Scientist: The target is the phosphocarrier protein HPr from Bacillaceae: MIERQITISIENGLHARPAAELVKKLNQFKSTVSFYDGEKKINPKSVLSMMTSSIKQGQTIRVVVDGIDEEETMDWLTNNL

The starting antibody Fv, numbered sequentially along each chain, is: VH: EVQLVQSGAEVKKPGASVKVSCKASGYTSNEFFMYWVRQAPGQGLEWIGEIFFLAGLLNFNEKFKSRATLTVDTSTSTAYLELSSLRSEDTAVYYCARDDDDIYWGQGTLVTVSS VL: DIQMTQSPSSLSASVGDRVTITCKASQNIYFFLAWFQQKPGKAPKGLIRSADTLVSGVPSRFSGSGSGTDFTLTISSLQPEDFATYYCQQNASWPQTFGQGTKVEIK

Backbone model:
Amino acid sequence: MIERQITISIENGLHARPAAELVKKLNQFKSTVSFYDGEKKINPKSVLSMMTSSIKQGQTIRVVVDGIDEEETMDWLTNNL
Amino acid sequence: EVQLVQSGAEVKKPGASVKVSCKASGYTSNEFFMYWVRQAPGQGLEWIGEIFFLAGLLNFNEKFKSRATLTVDTSTSTAYLELSSLRSEDTAVYYCARDDDDIYWGQGTLVTVSS
Amino acid sequence: DIQMTQSPSSLSASVGDRVTITCKASQNIYFFLAWFQQKPGKAPKGLIRSADTLVSGVPSRFSGSGSGTDFTLTISSLQPEDFATYYCQQNASWPQTFGQGTKVEIK
């Protein structure tokens, strides 16, 4: 299990289509992924969870990745958020 | 397999409104975006806006925001684009597209605006 | 708005050729890019999503690559049915925008 804070650089944040595309990509990884906005847990492998989140550009979130491909998954997230 | 079937061609005068429907059929969920794109004769593709089917979240190209209305009827799996105050430059084929695991496009609806 | 610039605007190639089309974004769009094929009088058809992910049912001769600002669509062995105009589209930022298109003709 690895944990990292990531500051969101995507213009307009994780809105609509970027959120949906991120969900598709993350489901290709085997590891469990969680985003935390303070106490609020967000499942980035769920379209509905991402659509109801309010993650904005410039916001720092806590990312937790746990699984056999956790290093690869976290590296991808760091480079694409 | 998802299919998107759009309403038929329309001929309108300047100043009128048009409402294009896009019915999704086949096995579908409501956790997807339906977006609208138009293509003027001999030209490229222009994005109008999108709606998240389940929650009705809307995003528009600012160019169209004052004249375009996007709605959904989840009970019939149908999305609607209404464009008001039509001008001759609004003459185009209007497409709906659905974006989830795969990408699906409707067959297009020709809207002709002529005086 | 993010401008998407495709190269070339048109090309001619023979059946069996490897065809490469590029798309450049005016700013970073990460992996939020799709490729579409459109034949005359028909709706566009999705080929690639998320820069490199093949849409279901699309032949494996199509592939996508790139991230950030520079993206490539490759047809590894051009077939007669691949005559079409190809578009890239960014979906990172509102408004979503398309490249101007690349027309592929067979000699």

Colleague: The structures and binding outcomes here are all computed predictions, with no experimental measurements behind them.

Scientist: Does heavy E50D/L54M make the antibody less effective at binding HPr?

Colleague: No, it is predicted to be about equally effective. In CDR-H2, Met54 rests against target Leu48 as the leucine does, and position 50 only grazes target Arg17 with either acid. Light Ala92 loses its backbone hydrogen bond to target His15. The starting design remains the current lead.

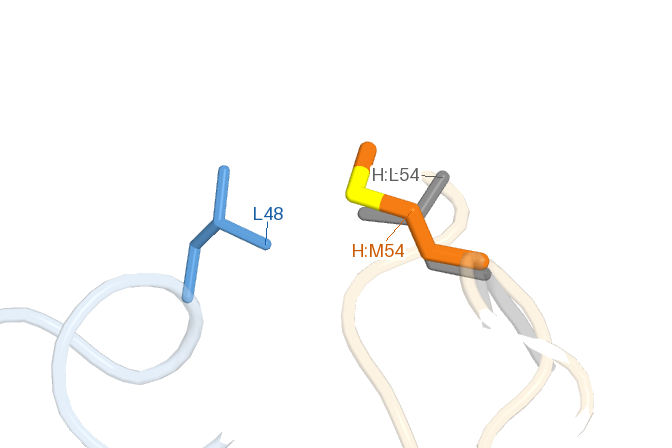
Heavy L54M beside target Leu48, with the old side chain gray, the new one orange and the target blue. The close-ups each come from a single predicted structure, whose polar contacts are dashed; the text counts only contacts that most of the models share.

Scientist: Is the light Q27H/W94H mutant a worse binder than the current lead?

Colleague: No, its modelled binding is about the same. In CDR-L1, His27 gives up the glutamine's hydrogen bond to target Glu11, while position 94 in CDR-L3 shifts from target His15 to Asn12. A new hydrogen bond from heavy Glu50 to the target's Arg17 backbone may help offset the losses. Neither mutation is kept.

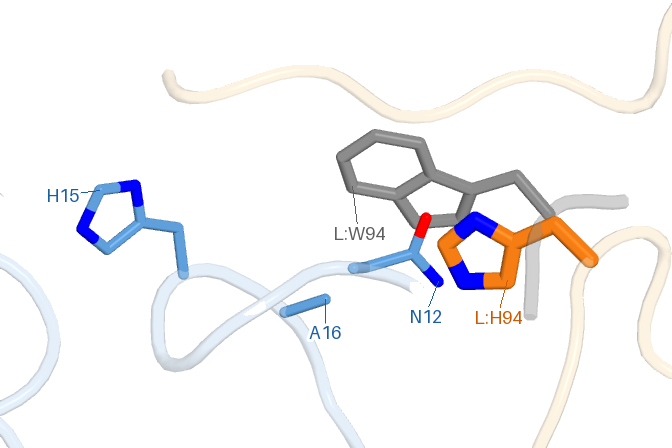
Light W94H near target Asn12, His15 and Ala16.

Scientist: How does heavy N30T with light W94Y stack up against the current lead?

Colleague: Roughly level in the predictions, so the lead stands. Heavy position 30, in CDR-H1, makes no lasting contact either way. Light Tyr94 trades tryptophan's packing against target His15 for contact with Ala16 and a hydrogen bond to the Arg17 backbone, while light Ala92 loses its bond to His15.

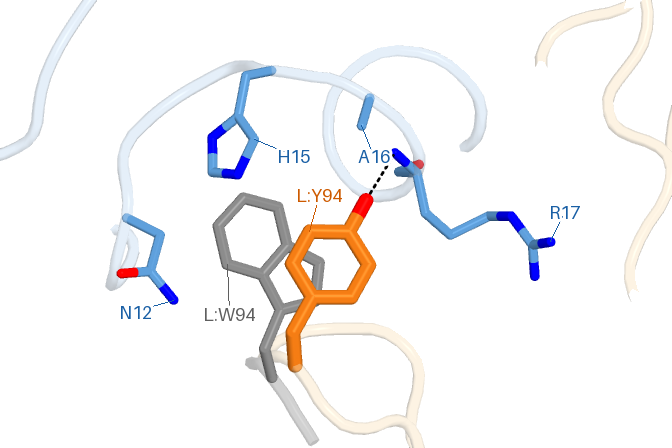
Light W94Y among target Asn12, His15, Ala16 and Arg17.

Scientist: Does heavy Y35Q with light S93A weaken or strengthen the association?

Colleague: It is predicted to do neither, and the pair is set aside. In CDR-H1, Gln35 replaces tyrosine's packing against target Arg17 with a hydrogen bond. In CDR-L3, Ala93 lacks the hydroxyl that bonds to target Glu11. The effects may cancel, or both may be small.

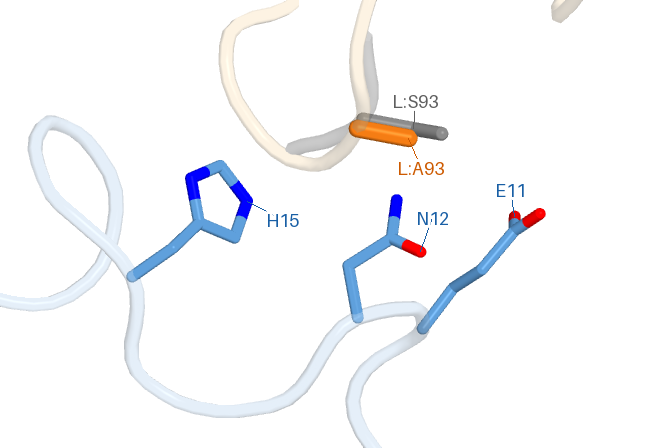
Light S93A near target Glu11, Asn12 and His15.

Scientist: Before I put heavy A55L with light W94Y on the order sheet, does it hurt binding?

Colleague: No, it is predicted to help, and this mutant becomes the current lead. In CDR-H2, Leu55 reaches target Leu48, where alanine makes no stable contact. Light Tyr94 leaves target His15 for Asn12 and Ala16 and again bonds to the Arg17 backbone. Since W94Y is neutral alongside heavy N30T, the added hydrophobic packing of Leu55 is the likelier cause.

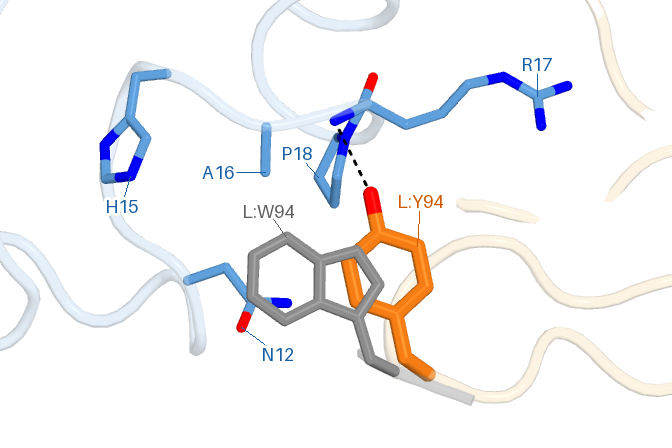
Light W94Y with target Asn12, His15, Ala16, Arg17 and Pro18.

Scientist: Would you expect heavy F53V/N59L to help the antibody engage HPr?

Colleague: Yes, it should help, and both CDR-H2 mutations join the current lead. Position 53 has no consistent contact before or after, but Leu59 settles against target Ala16, which asparagine does not. A nonpolar side chain plausibly suits that methyl group. Light Gln27 and Tyr30 also recover contacts missing from the previous lead, and neither mutation is tested alone.

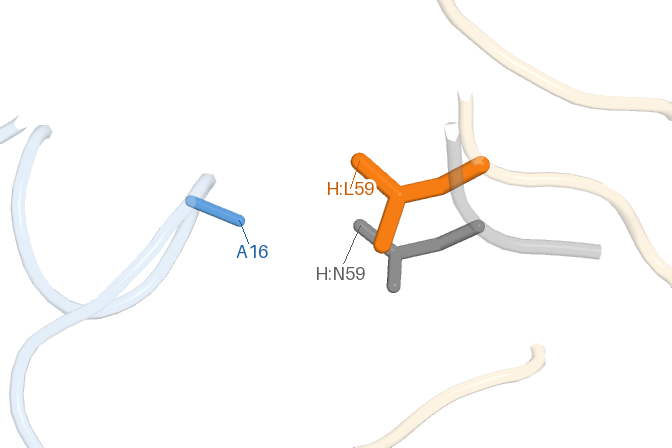
Heavy N59L beside target Ala16.

Scientist: Does light T53K/N91Y render the antibody less effective?

Colleague: Yes, predicted binding is weaker, so the lead is unchanged. In CDR-L2, Lys53 loses threonine's hydrogen bond to target Gln28. In CDR-L3, Tyr91 presses against target Arg17 and Glu21, which asparagine only brushes, and bonds to Glu21. However, heavy Glu50 loses a salt bridge to Arg17, and heavy Leu59 leaves target Ala16. The bulky ring may disturb its neighbours, though the lysine could also be responsible.

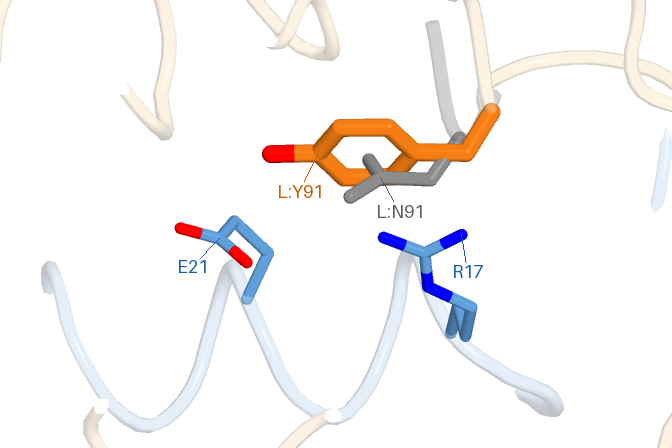
Light N91Y with target Arg17 and Glu21.

Scientist: Is the antibody a worse binder after heavy D99E with light F31H?

Colleague: Yes, it is predicted to bind far worse, and both are dropped. In CDR-L1, Phe31 lies against target Glu21, Leu22, Trp76 and Asn80, whereas the smaller, more polar histidine holds only Trp76. In CDR-H3, Glu99 keeps aspartate's salt bridge to target Arg17 but loses the packing. Thinner contact at both sites probably explains the decline.

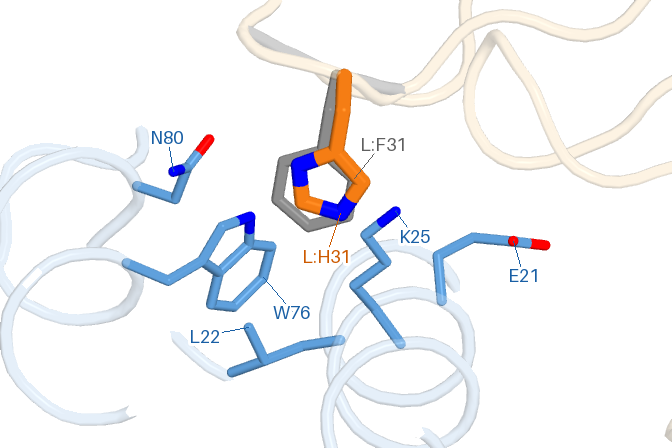
Light F31H with target Glu21, Leu22, Lys25, Trp76 and Asn80.

Scientist: How does heavy Y35L with light F32E compare with the current lead?

Colleague: Far behind it in predicted binding, so neither is kept. This mutant has no reliable modelled placement, leaving only the old contacts to reason from. Heavy Tyr35 just skims target Arg17 in the lead, while Phe32 in CDR-L1 covers target Ile10, Pro18 and Glu21. Glutamate there would remove aromatic packing and put a negative charge near Glu21.

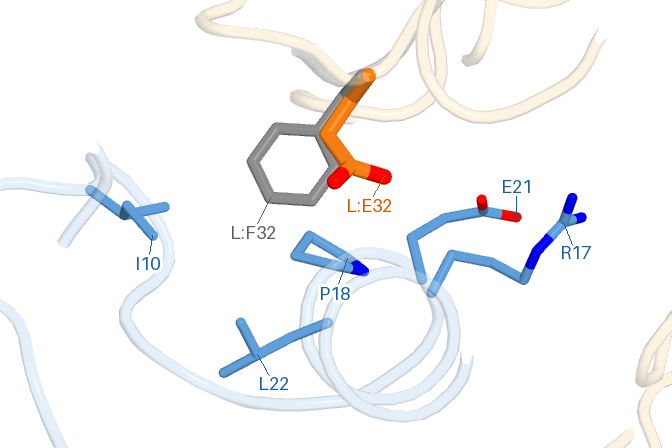
Light F32E in an overlay of the two designs, with target Ile10, Pro18 and Glu21.

Scientist: Does heavy D99E with light Q96E strengthen or weaken the association?

Colleague: It weakens the predicted association, and the lead holds. Heavy Glu99 loses aspartate's packing and salt bridge with target Arg17. In CDR-L3, position 96 goes from brushing Arg17 to pairing with target Lys24, suggesting that the antibody shifts. Both mutants containing D99E fall behind, which argues for the shorter aspartate without isolating its effect.

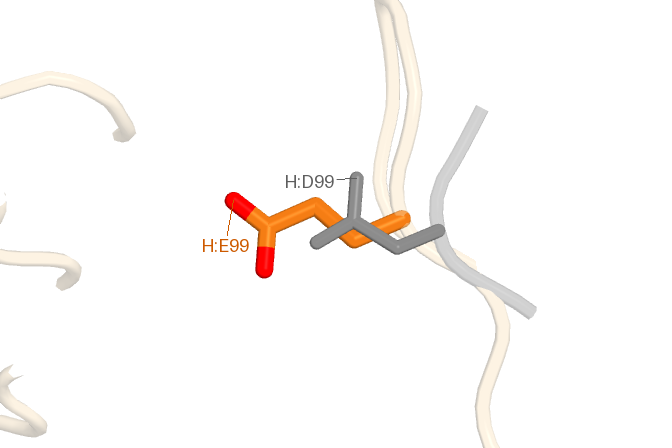
Heavy D99E in an overlay of the two designs.

Scientist: Before I order light Y30S/N91T, does it hurt binding?

Colleague: No, it improves computed binding and becomes the current lead. In CDR-L1, Tyr30 lies against target Ser9 and Ile10 and bonds to the Ser9 backbone; serine instead bonds to the target's Asn80 backbone. Thr91 turns a glancing contact with target Arg17 into packing, with much less bulk than tyrosine. Compact side chains may fit these spots better, but the credit belongs to the pair.

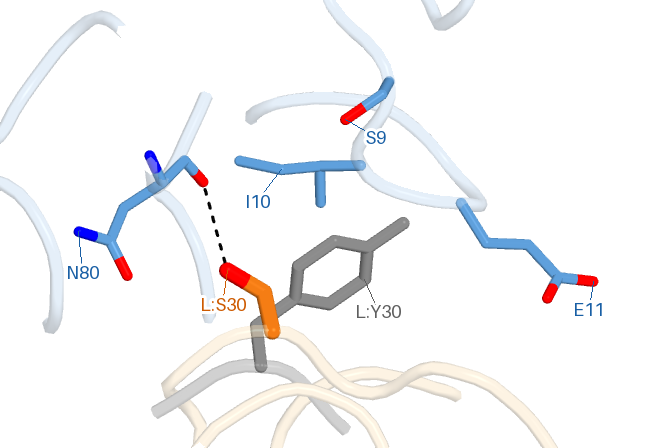
Light Y30S near target Ser9, Ile10, Glu11 and Asn80.

Scientist: Would you expect heavy Y35W/L54Y to help engagement?

Colleague: No, predicted engagement is essentially unaffected, and neither is adopted. Trp35 leans on target Arg17 as tyrosine does, and Tyr54 takes over leucine's contact with target Leu48. Both sites seem to accept larger side chains, which find no additional partners.

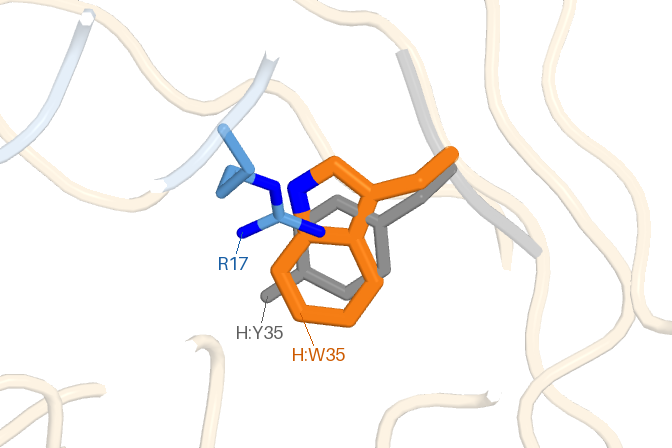
Heavy Y35W beside target Arg17.

Scientist: Does heavy L59N with light Q96A make binding less effective?

Colleague: Yes, it is predicted to be less effective, so the lead stays. Returning heavy position 59 to asparagine leaves only a faint contact with target Ala16, and heavy Leu57 loses its packing there too. Light Ala96 gives up glutamine's hydrogen bond and packing with target Arg17. Either loss could matter.

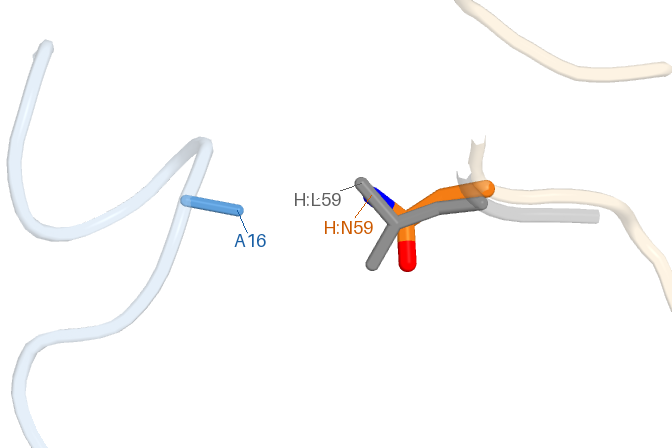
Heavy L59N beside target Ala16.

Scientist: Is heavy F33A with light F31L a worse binder than the current lead?

Colleague: Yes, far worse by prediction, and it is discarded. No dependable arrangement of the complex emerges, so the new contacts are unknown. In the lead, Phe33 in CDR-H1 spans target Ala16, Arg17, Ala20 and Met51, and light Phe31 covers the patch around target Leu22 and Trp76. Alanine removes most of one side chain, and leucine, though hydrophobic, may not replace the other's flat ring.

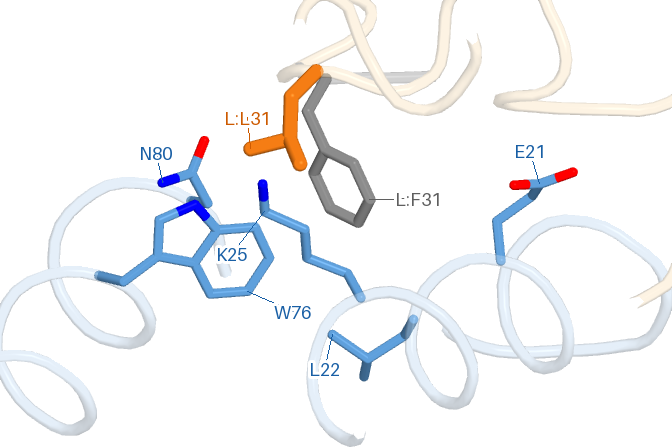
Light F31L in an overlay of the two designs, with target Glu21, Leu22, Lys25, Trp76 and Asn80.

Scientist: How does heavy F33Q with light Q27W stack up?

Colleague: Far behind the current lead in predicted binding, so neither is kept. Heavy Gln33 holds none of phenylalanine's contacts. Light Trp27 loses the hydrogen bond to target Glu11 and sits against target Asp66 and Gly67, with the antibody docked differently. Both mutants lacking heavy Phe33 fare very poorly, suggesting an anchoring role, although each carries a second mutation.

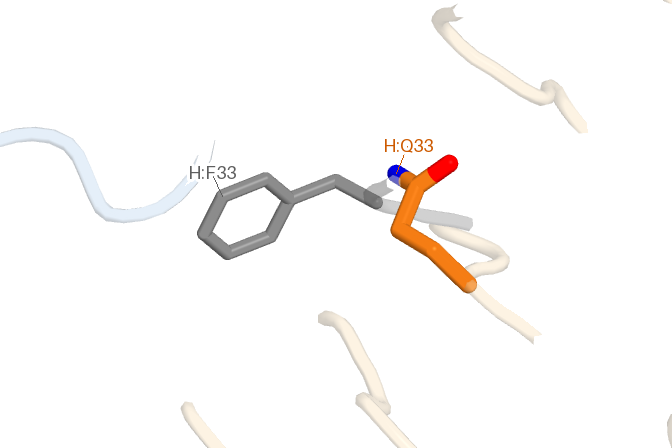
Heavy F33Q in an overlay of the two designs.

Scientist: Which design is best overall?

Colleague: The one carrying heavy F53V/A55L/N59L and light Y30S/N91T/W94Y. It is predicted to bind far better than the start, with a confidently modelled interface. Its sequence is: VH: EVQLVQSGAEVKKPGASVKVSCKASGYTSNEFFMYWVRQAPGQGLEWIGEIFVLLGLLLFNEKFKSRATLTVDTSTSTAYLELSSLRSEDTAVYYCARDDDDIYWGQGTLVTVSS VL: DIQMTQSPSSLSASVGDRVTITCKASQNISFFLAWFQQKPGKAPKGLIRSADTLVSGVPSRFSGSGSGTDFTLTISSLQPEDFATYYCQQTASYPQTFGQGTKVEIK

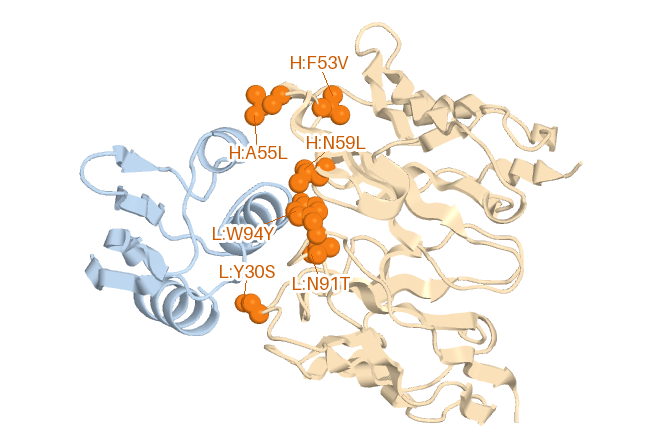
The whole final complex, with HPr pale blue, the antibody pale orange and side chains that differ from the start as orange spheres.

Scientist: What does this target want from a binder?

Colleague: The predictions favor aromatic rings at heavy 33 and light 31 and 32, spread across HPr's helical face. They also favor a hydrophobic CDR-H2, with Phe52 against target Val47 and Met51, leucines 54 and 55 against target Leu48, and leucines 57 and 59 against target Ala16.

Target Arg17 is the polar centre. Heavy Glu50 and Asp99 balance its charge, light Gln96 and Tyr94 supply hydrogen bonds, and heavy Tyr35 and light Thr91 pack against it. Further out, light Arg49 and Asp52 pair with target Glu21 and Lys25, and a small polar residue at light 30 reaches the target's Asn80 backbone.

Heavy 35 and 54 tolerate some variety. With the caution that mutations come in pairs, the predictions argue against replacing the three central phenylalanines, placing another acid near target Glu21, lengthening heavy Asp99, crowding light 91, or stripping contacts from target Ala16 and Arg17.